Fitting a minibinder to the helices and loops of a response regulator

A site that mixes hydrophobic side chains with charged groups and exposed backbone poses a chemical problem: a binder must cover the nonpolar surface without stripping water from polar groups it cannot pair. The target here, an alphaproteobacterial response regulator with a CheY-like receiver domain and a winged-helix DNA-binding domain, presented such a site. All structures and binding effects described below were computed, and none was measured.

Target sequence: MNNLVIYKSSSLYDILKEISSDFNFKIEFIDEENKLNVKLKTLKNYLILSNKKYLDINDLIVLYDLPMNIFKLVEKINTEFLKLQYSKQSKIRLNDYIVDLNSREISSKTNKVKLTEKEIDTIMYLLNANKPVAIDELQKKIWNYQNEIESHTVETHIYRLRKKFLDIFNDNKFIISEKNGYKIE

Starting sequence of the 71-residue minibinder: MSFSFSFSSKYKKRIERLLSAFKKFEKKSGLSGNKESQFQIKKMEKAVKNPGKKSFKEVLNYIWIYIPLDD

Here is the predicted structure of the unmutated complex.
């Protein structure tokens, strides 16, 4: 869920609140830096709308492009949330690895390797599942179920992916085989 | 059409809240007496006297947010 945090300007918050029922994001008002810092720790996705004189922190996204019509401001906020979502989806930290979804690469401190689209999709599915995933579920989700003609294709794919991690990263525990399927921890 | 069942007293209260919020914004931004801000306030005051879905949308088209953002 996307959260717009309005810092210090209660009047801007009140204006936006009157049209907020149509927003794809929640709005919050915060007037103290300590409360801001505590609140930001609870939020997965946020943007901060503030004057730089109150809050000049390089690691926060500040939406600041005024004057503008209120509808154009909302449109800008929506665009900035889309940019934030895209940036977060391009690189993912996975244990000691970094996965780059745009380049389809996975890297450690010392090595990196190009991955196929199917390999990336498999890794992402297993990571998000947080539980063992059965072969038939992987076949349905990664191979669109209608390509189920050869279920041994999934087993061969997983074997090759596990071998790739063993050969390149010396990691034989990247994908764990269990009674009920495969998982990434 | 479902939108044709607008209740004008509902929109009057919404326009009044926008007017109050914008006056507070103008005062805290140091824009009191600014011709553009006074024009926007006049538009909102007219809409309060003739409230509805159309006048609410027209008010929103005239709201411009100025720098700086402050309280």
């Amino acid at each position: 869920m996307n959260n717009l945090v309005i810092y210090k300007s209660s009047s801007l918050y009140d204006i936006l609140k009157e049209i907020s029922s149509d927003f794809n994001f929640k709005i919050e008002f915060i007037d103290e830096e300590n409360k801001l810092n505590v609140k930001l720790k609870t939020l997965k996705n946020y943007l901060i709308l503030s004057n730089k004189k109150y809050l000049d922190i390089n690691d926060l996204i500040v939406l600041y492009d005024l004057p503008m019509n209120i509808f154009k401001l909302v449109e800008k906020i929506n665009t900035e949330f889309l940019k934030l979502q895209y940036s977060k989806q391009s690189k993912i930290r996975l244990n000691d690895y970094i996965v780059d979804l745009n380049s389809r690469e996975i890297s450690s401190k010392t090595n990196k390797v190009k991955l196929t689209e199917k390999e990336i999709d498999t890794i992402m599915y297993l990571l998000n599942a947080n539980k063992p995933v059965a072969i038939d579920e992987l076949q349905k989700k990664i191979w669109n179920y209608q390509n189920e003609i050869e279920s041994h294709t999934v087993e061969t794919h997983i074997y090759r992916l596990r071998k790739k991690f063993l050969d390149i990263f010396n990691d034989n525990k990247f994908i764990i085989s269990e009674k009920n399927g495969y998982k990434i921890e | 059409m479902s939108f044709s069942f607008s209740f004008s007293s509902k929109y009057k209260k919404r326009i009044e809240r926008l007017l109050s919020a914008f006056k507070k914004f103008e005062k805290k931004s140091g824009l009191s007496g600014n011709k553009e801000s006074q024009f926007q306030i006049k538009k909102m005051e007219k809409a309060v006297k003739n409230p509805g879905k159309k006048s609410f949308k027209e008010v929103l088209n005239y709201i411009w947010i100025y720098i700086p953002l402050d309280d």

The binder's first helix lay along the target helix bearing Ser11, Asp14, Ile15 and Glu18. Its third helix reached target Ile19 and Phe71, and the following loop ran beside target residues 66 to 70. Each variant was made from, and compared with, the best design so far, called the parent.

The first variant combined K24L, P68V and L69K, which sharply lowered predicted affinity. No reliable complex was obtained. Binder Lys24 had formed a salt bridge with target Asp14, which leucine cannot do, while loop residues Pro68 and Leu69 had only grazed the target. The lost charge pair was a plausible cause, but it was not tested alone.

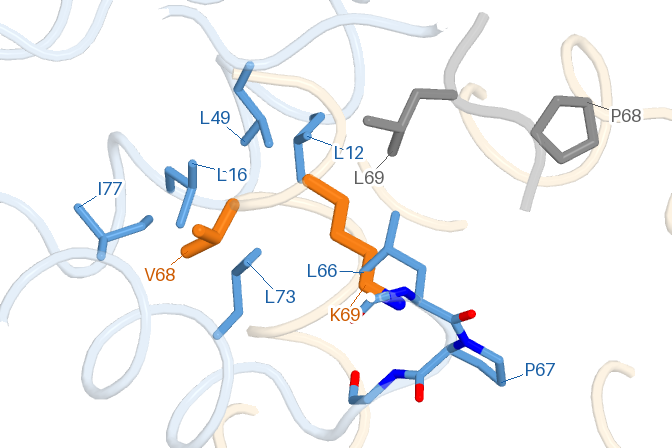
P68V and L69K overlaid on the parent's pose near target Leu66, Pro67 and Met68, with old side chains gray, new ones orange and target residues blue. In every panel, a dashed line is a polar contact in that particular model; the description keeps to bonds found in a majority of the models.

With R14Y, F22T and I63V in place, the target was predicted to be engaged far worse than by the parent. Again the model found no convincing pose. Binder Arg14 had paired with target Glu18, Phe22 had brushed Ile15, and Ile63 had rested against Ile70. Removing a charge while shrinking two hydrophobic side chains may have cost too much at once.

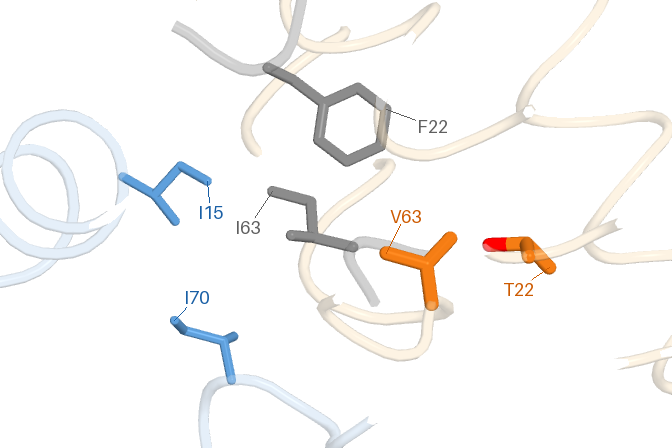
I63V and F22T with target Ile15 and Ile70.

In the N61F, Y66I, D70N variant, the modeled association was weaker than in the parent. Binder residue 61 kept its backbone hydrogen bond to target Asn69, and Ile66 met Pro67 as tyrosine had. Binder Asn70 gave up the aspartate's contact with target Tyr54, though the loss in binding could not be assigned to one mutation.

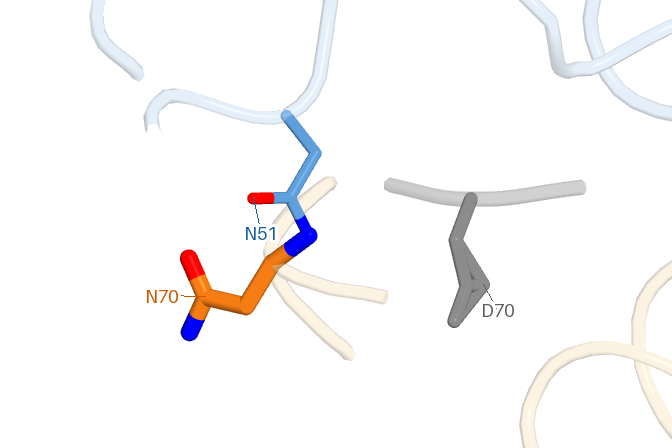
D70N near target Asn51, with the old binder overlaid on the new pose.

Our calculations indicated that K24R favored complex formation. In the binder's first helix, arginine preserved lysine's contacts with target Ser11 and Asp14 and added a hydrogen bond to Ser10, which binder Asp71 relinquished. Binder Phe25 also gained contact with target Leu12. The broad guanidinium group probably suited the task of spanning a hydroxyl and a carboxylate. This variant became the parent.

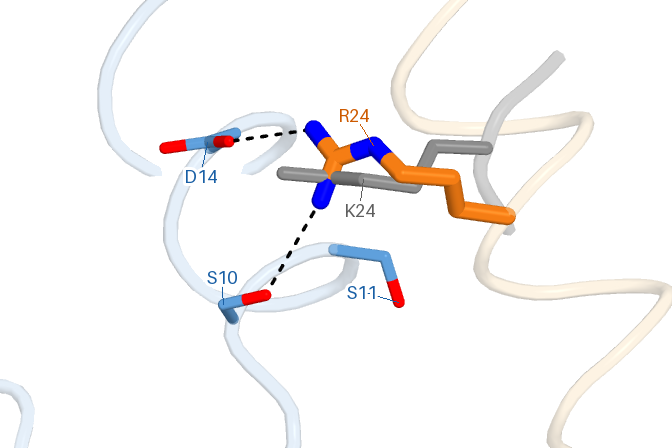
K24R with target Ser10, Ser11 and Asp14.

According to the structural model, K28E left binding essentially unaffected. Binder Lys28, farther along the same helix, had donated a hydrogen bond to the backbone of target Lys8, whereas glutamate bonded to Ser9 and Ser11. One polar arrangement apparently replaced another of similar worth, and the parent was retained.

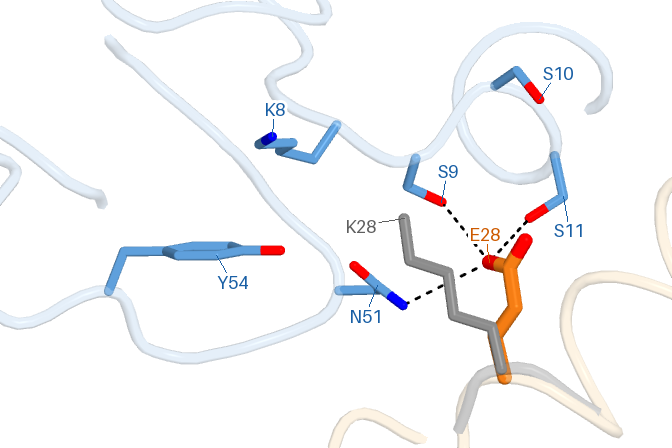
K28E with target Lys8, Ser9, Ser10 and Ser11.

The modeled complex suggested that K28E, W64Y and I67R together tightened binding. Binder Glu28 hydrogen-bonded to target Ser11. In the loop, Tyr64 covered target Pro67, Met68 and Asn69 as tryptophan had, and Arg67 took over isoleucine's contact with Leu66. Binder Pro68 gained target Lys52, while Phe25 lost Leu12. Since K28E alone had been neutral, the loop mutations probably contributed, although their contacts offered little explanation. All three were carried forward.

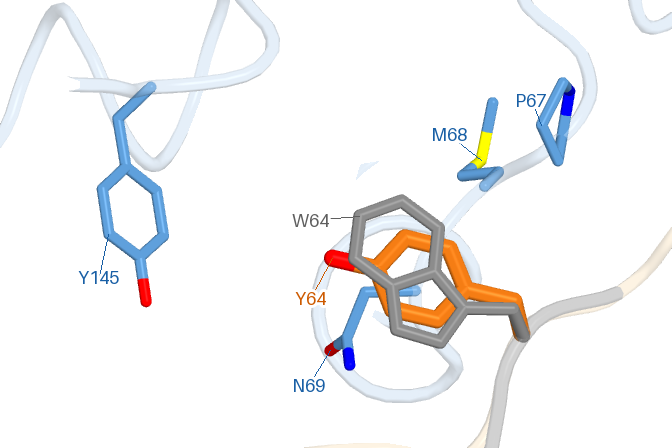
W64Y with target Pro67, Met68 and Asn69.

Introducing F22L, E28V and I65R greatly lowered predicted affinity and left no dependable pose. Binder Phe22 had contacted target Ile15, and Glu28 had bonded to Ser11. Binder Ile65 had lain against target Ile70 while pairing backbones with Met68. A charged arginine in that hydrophobic setting was a likely liability, though the accompanying mutations prevented a firm conclusion.

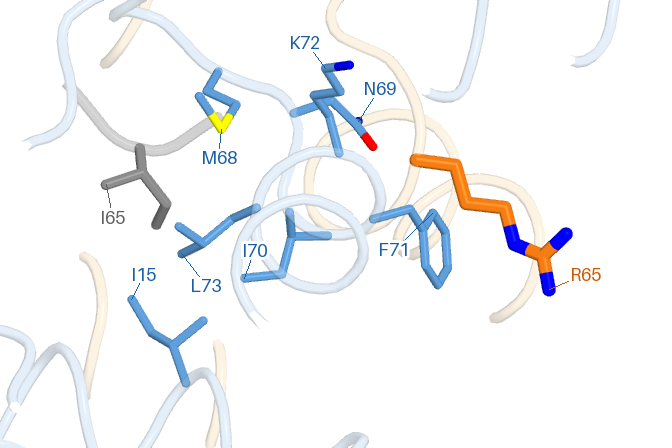
I65R overlaid on the parent's pose near target Ile15, Met68, Ile70 and Leu73.

With F25Y, F56L and Y64L in place, the modeled binder engaged the target about as well as the parent did. Binder Tyr25 kept the contact with target Ile15, and residue 56 lost only a marginal approach to Glu18. Binder Leu64 retained target Pro67 and Asn69 but not Met68, and Ile65 slipped from Ile70. An aromatic ring at position 64 thus appeared dispensable. The parent stayed unchanged.

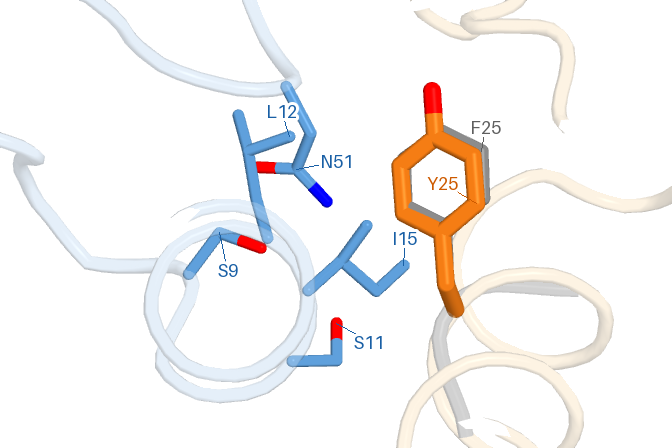
F25Y with target Ser11, Leu12 and Ile15.

In the R14I, F25M, N61E variant, predicted binding was stronger than in the parent. Binder Met25 reached target Ser11, Leu12 and Ile15, where phenylalanine had met only Ile15, perhaps because a flexible chain followed the helix surface better than a rigid ring. Binder Ile14 surrendered arginine's salt bridge and hydrogen bond with target Glu18, showing that these were not essential, and Glu61 kept the backbone bond to Asn69.

Nearby, binder Ile65 traded target Ile70 for Ile15, Tyr66 gained a backbone hydrogen bond to Asn51, and Arg67 approached the similarly charged Lys53. The three mutations entered the parent together, with their individual contributions unresolved.

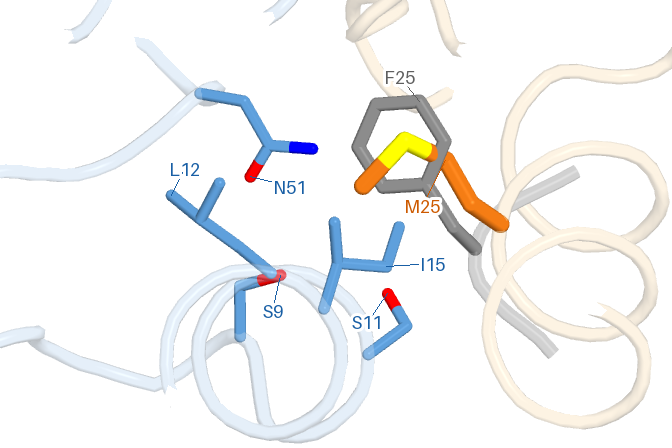
F25M with target Ser11, Leu12 and Ile15.

Our calculations indicated that A21K, L60F and Y64E strongly disfavored complex formation. Binder Lys21 gained a salt bridge with target Glu18 but lost alanine's contact with Ile15. Binder Phe60 kept target Phe71 without Ile19, and Glu64 retained only Met68. The binder shifted, taking Arg24 and Glu28 away from target Ser11 and Met25 away from Leu12. Larger side chains at positions 21 and 60 may have displaced it, at a cost the new salt bridge did not repay.

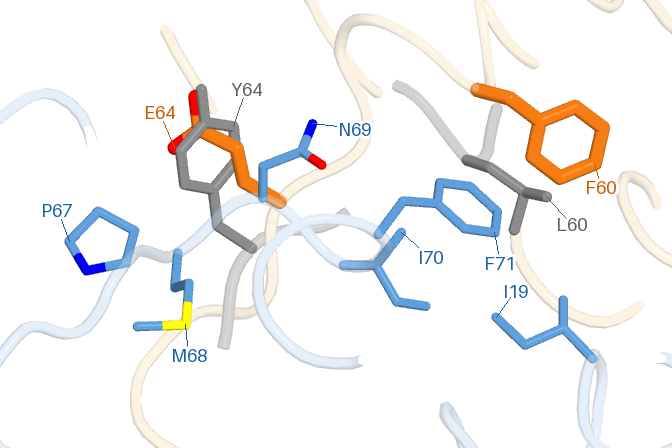
Y64E and L60F with target Ile19, Met68 and Phe71.

According to the structural model, I14M, E61V and I63L greatly decreased binding. Binder Met14 remained peripheral, but Val61 and Leu63 both lost their backbone hydrogen bonds to target Asn69, although Leu63 held on to Ile70. Binder Leu60 also left target Ile19 and Phe71. Side chains influence backbone geometry, so altered branching at the junction of helix and loop may have unseated this segment.

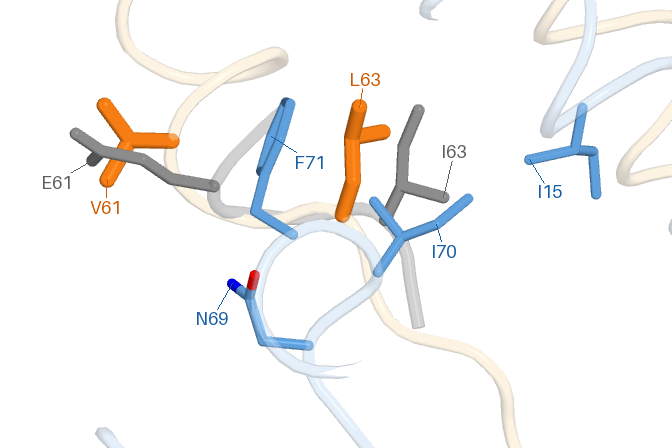
I63L and E61V with target Asn69, Ile70 and Phe71.

The modeled complex suggested that A21L, Y64F and R67E loosened binding considerably. Binder Leu21 and Phe64 kept their predecessors' partners. Arg67 had lain against target Lys53 and Leu66 and bonded to the backbone of Leu63, whereas Glu67 merely skimmed Asn51 and Leu66. Binder Leu60 lost target Ile19, Ile65 lost Leu73, and Asp71 lost its salt bridge with Lys52. Glutamate might have been expected to attract target Lys53, but no such pair formed.

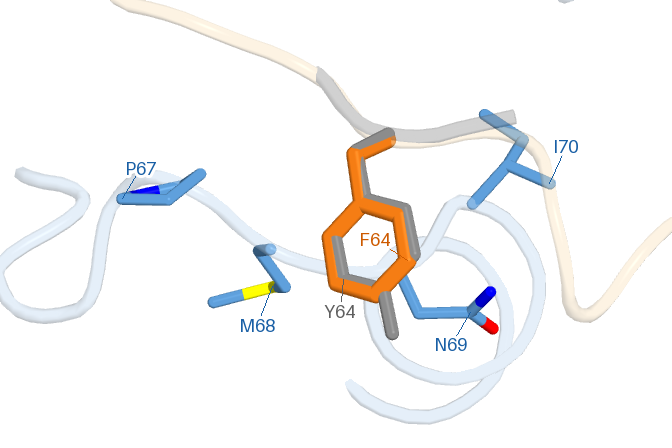
Y64F with target Pro67, Met68 and Asn69.

Combining R17N, L60F and I65M lowered predicted affinity steeply, and no credible pose emerged. Asparagine could not reproduce binder Arg17's salt bridge with target Glu18. The other mutations reshaped hydrophobic contacts, those of binder Leu60 with target Ile19 and Phe71 and of Ile65 with Leu12, Ile15 and Leu73. Any of the three could have been responsible.

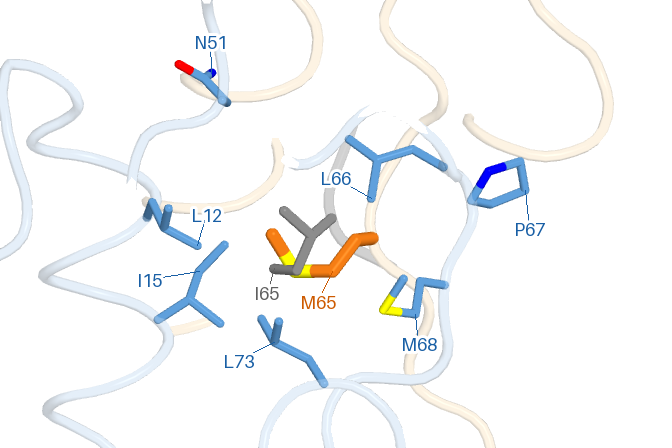
I65M with target Leu12, Ile15, Met68 and Leu73.

With R24K, L60I and Y64A in place, the target was predicted to be engaged about as well as by the parent. Binder Lys24 kept target Ser10 and Ser11 without the Asp14 salt bridge, and Ile60 retained both Ile19 and Phe71. Binder Ala64 made only glancing contact, and Ile63 lost its bond to target Asn69. Arginine's earlier advantage therefore seemed to depend on context, and bulk at position 64 seemed optional. None of these mutations was kept.

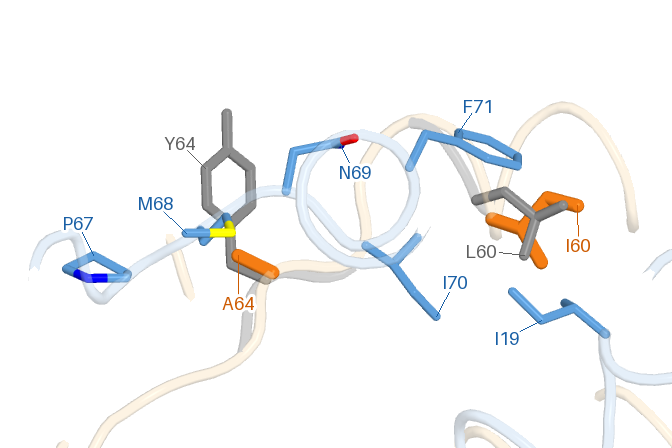
L60I and Y64A with target Ile19, Pro67, Asn69 and Phe71.

In the R24K, Y66F, R67E variant, the computed interaction was much weaker than in the parent. Binder Lys24 again lacked the salt bridge to target Asp14, while Phe66 preserved tyrosine's contacts. Binder Glu67 touched only target Leu66, and Ile65 exchanged Leu73 for Leu66. Both variants containing R67E had now fared poorly, suggesting that arginine's reach and backbone bond outweighed its repulsion from target Lys53.

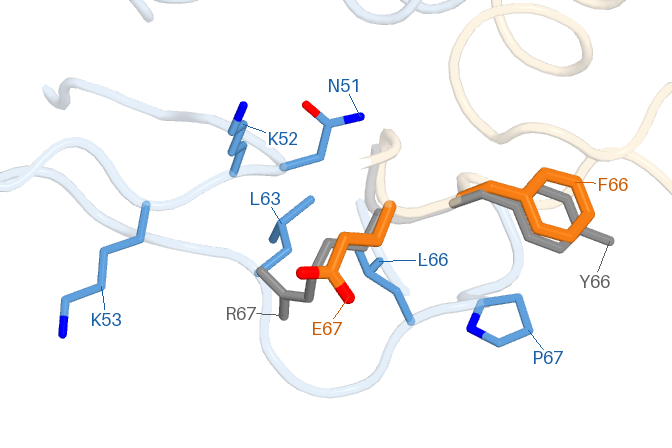
R67E and Y66F with target Lys53, Leu63, Leu66 and Pro67.

Our calculations indicated that Y66F alone disfavored complex formation. Binder Phe66 still lay on target Pro67 and hydrogen-bonded through its backbone to Asn51, so the contacts did not reveal why the hydroxyl mattered. The penalty was smaller than in the preceding variant, implying that R24K, R67E or both had added to it there.

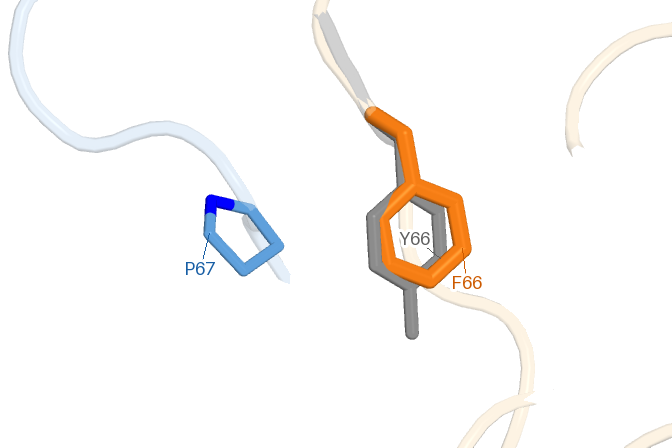
Y66F with target Pro67.

According to the structural model, E28V, Y62W and R67I markedly decreased binding. Binder Val28 lost the hydrogen bond to target Ser11, and Met25 withdrew from Ser11 and Leu12. Binder Trp62, like tyrosine, hardly met the target. Ile67 contacted target Asn51, Leu63 and Leu66 but could not supply arginine's hydrogen bond, and binder Tyr66 lost its bond to Asn51. The added hydrophobic surface apparently failed to replace these directional interactions.

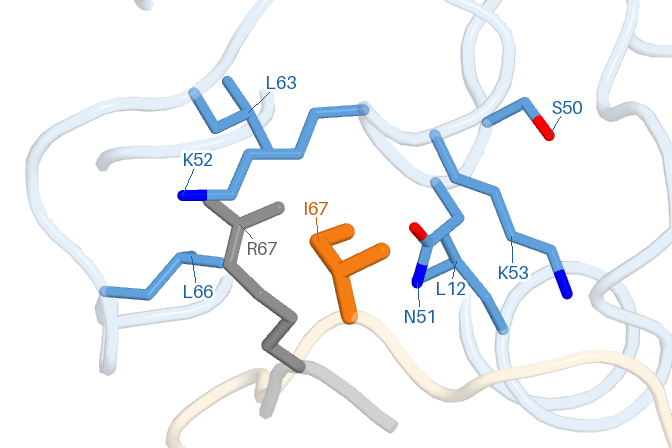
R67I with target Asn51, Lys53, Leu63 and Leu66.

The modeled complex suggested that F5W did not appreciably change binding. Neither ring at this position near the binder's amino terminus made lasting contact with the target, consistent with the neutral result. The parent was retained.

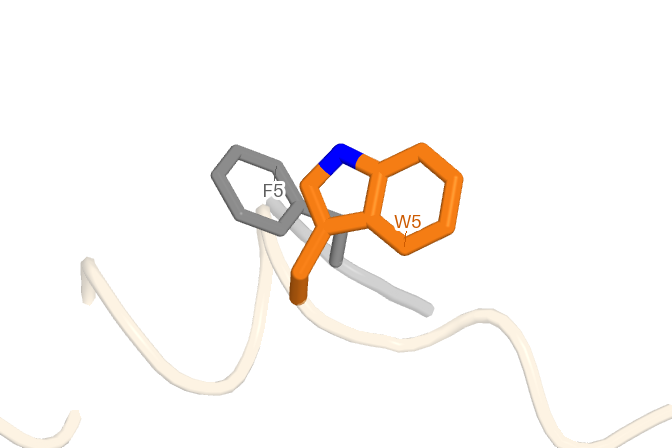
F5W, with no target residue close enough to be drawn.

The best design overall carried R14I, K24R, F25M, K28E, N61E, W64Y and I67R. It had a confidently modeled interface and was predicted to bind far better than the starting design.

Its sequence: MSFSFSFSSKYKKIIERLLSAFKRMEKESGLSGNKESQFQIKKMEKAVKNPGKKSFKEVLEYIYIYRPLDD

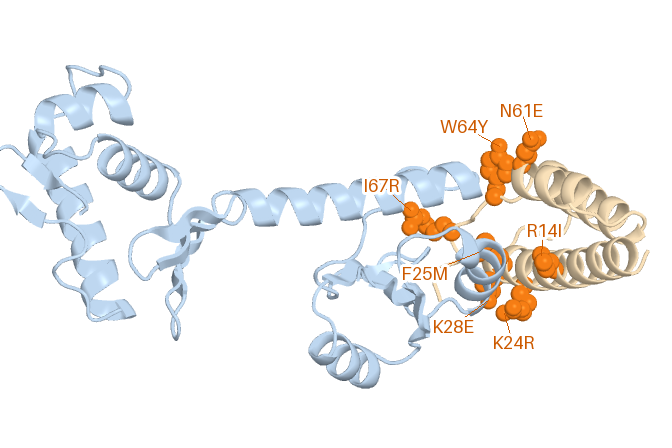
The whole final complex, with the target pale blue, the binder pale orange and side chains that differ from the start shown as orange spheres.

Taken together, the predictions favored a hydrophobic center with polar partners at its rim. On the binder's first helix, this meant Leu18, a small Ala21 and a flexible Met25 over target Ile15, with Arg17 facing Glu18, Arg24 spanning Ser10 and Asp14, and a hydrogen-bonding residue at position 28. Binder position 60 suited leucine or isoleucine against target Ile19 and Phe71. In the loop, the models favored Ile63 and Ile65, whose backbones paired with target Ile70 and Met68, followed by Tyr66 and Arg67. Position 64 accepted side chains from alanine to tyrosine.

The predictions argued most directly against removing the hydroxyl of binder Tyr66. On the weaker evidence of combined mutations, they also discouraged enlarging residue 21, placing phenylalanine at 60 or glutamate at 67, replacing either loop isoleucine, and making positions 24 or 28 nonpolar.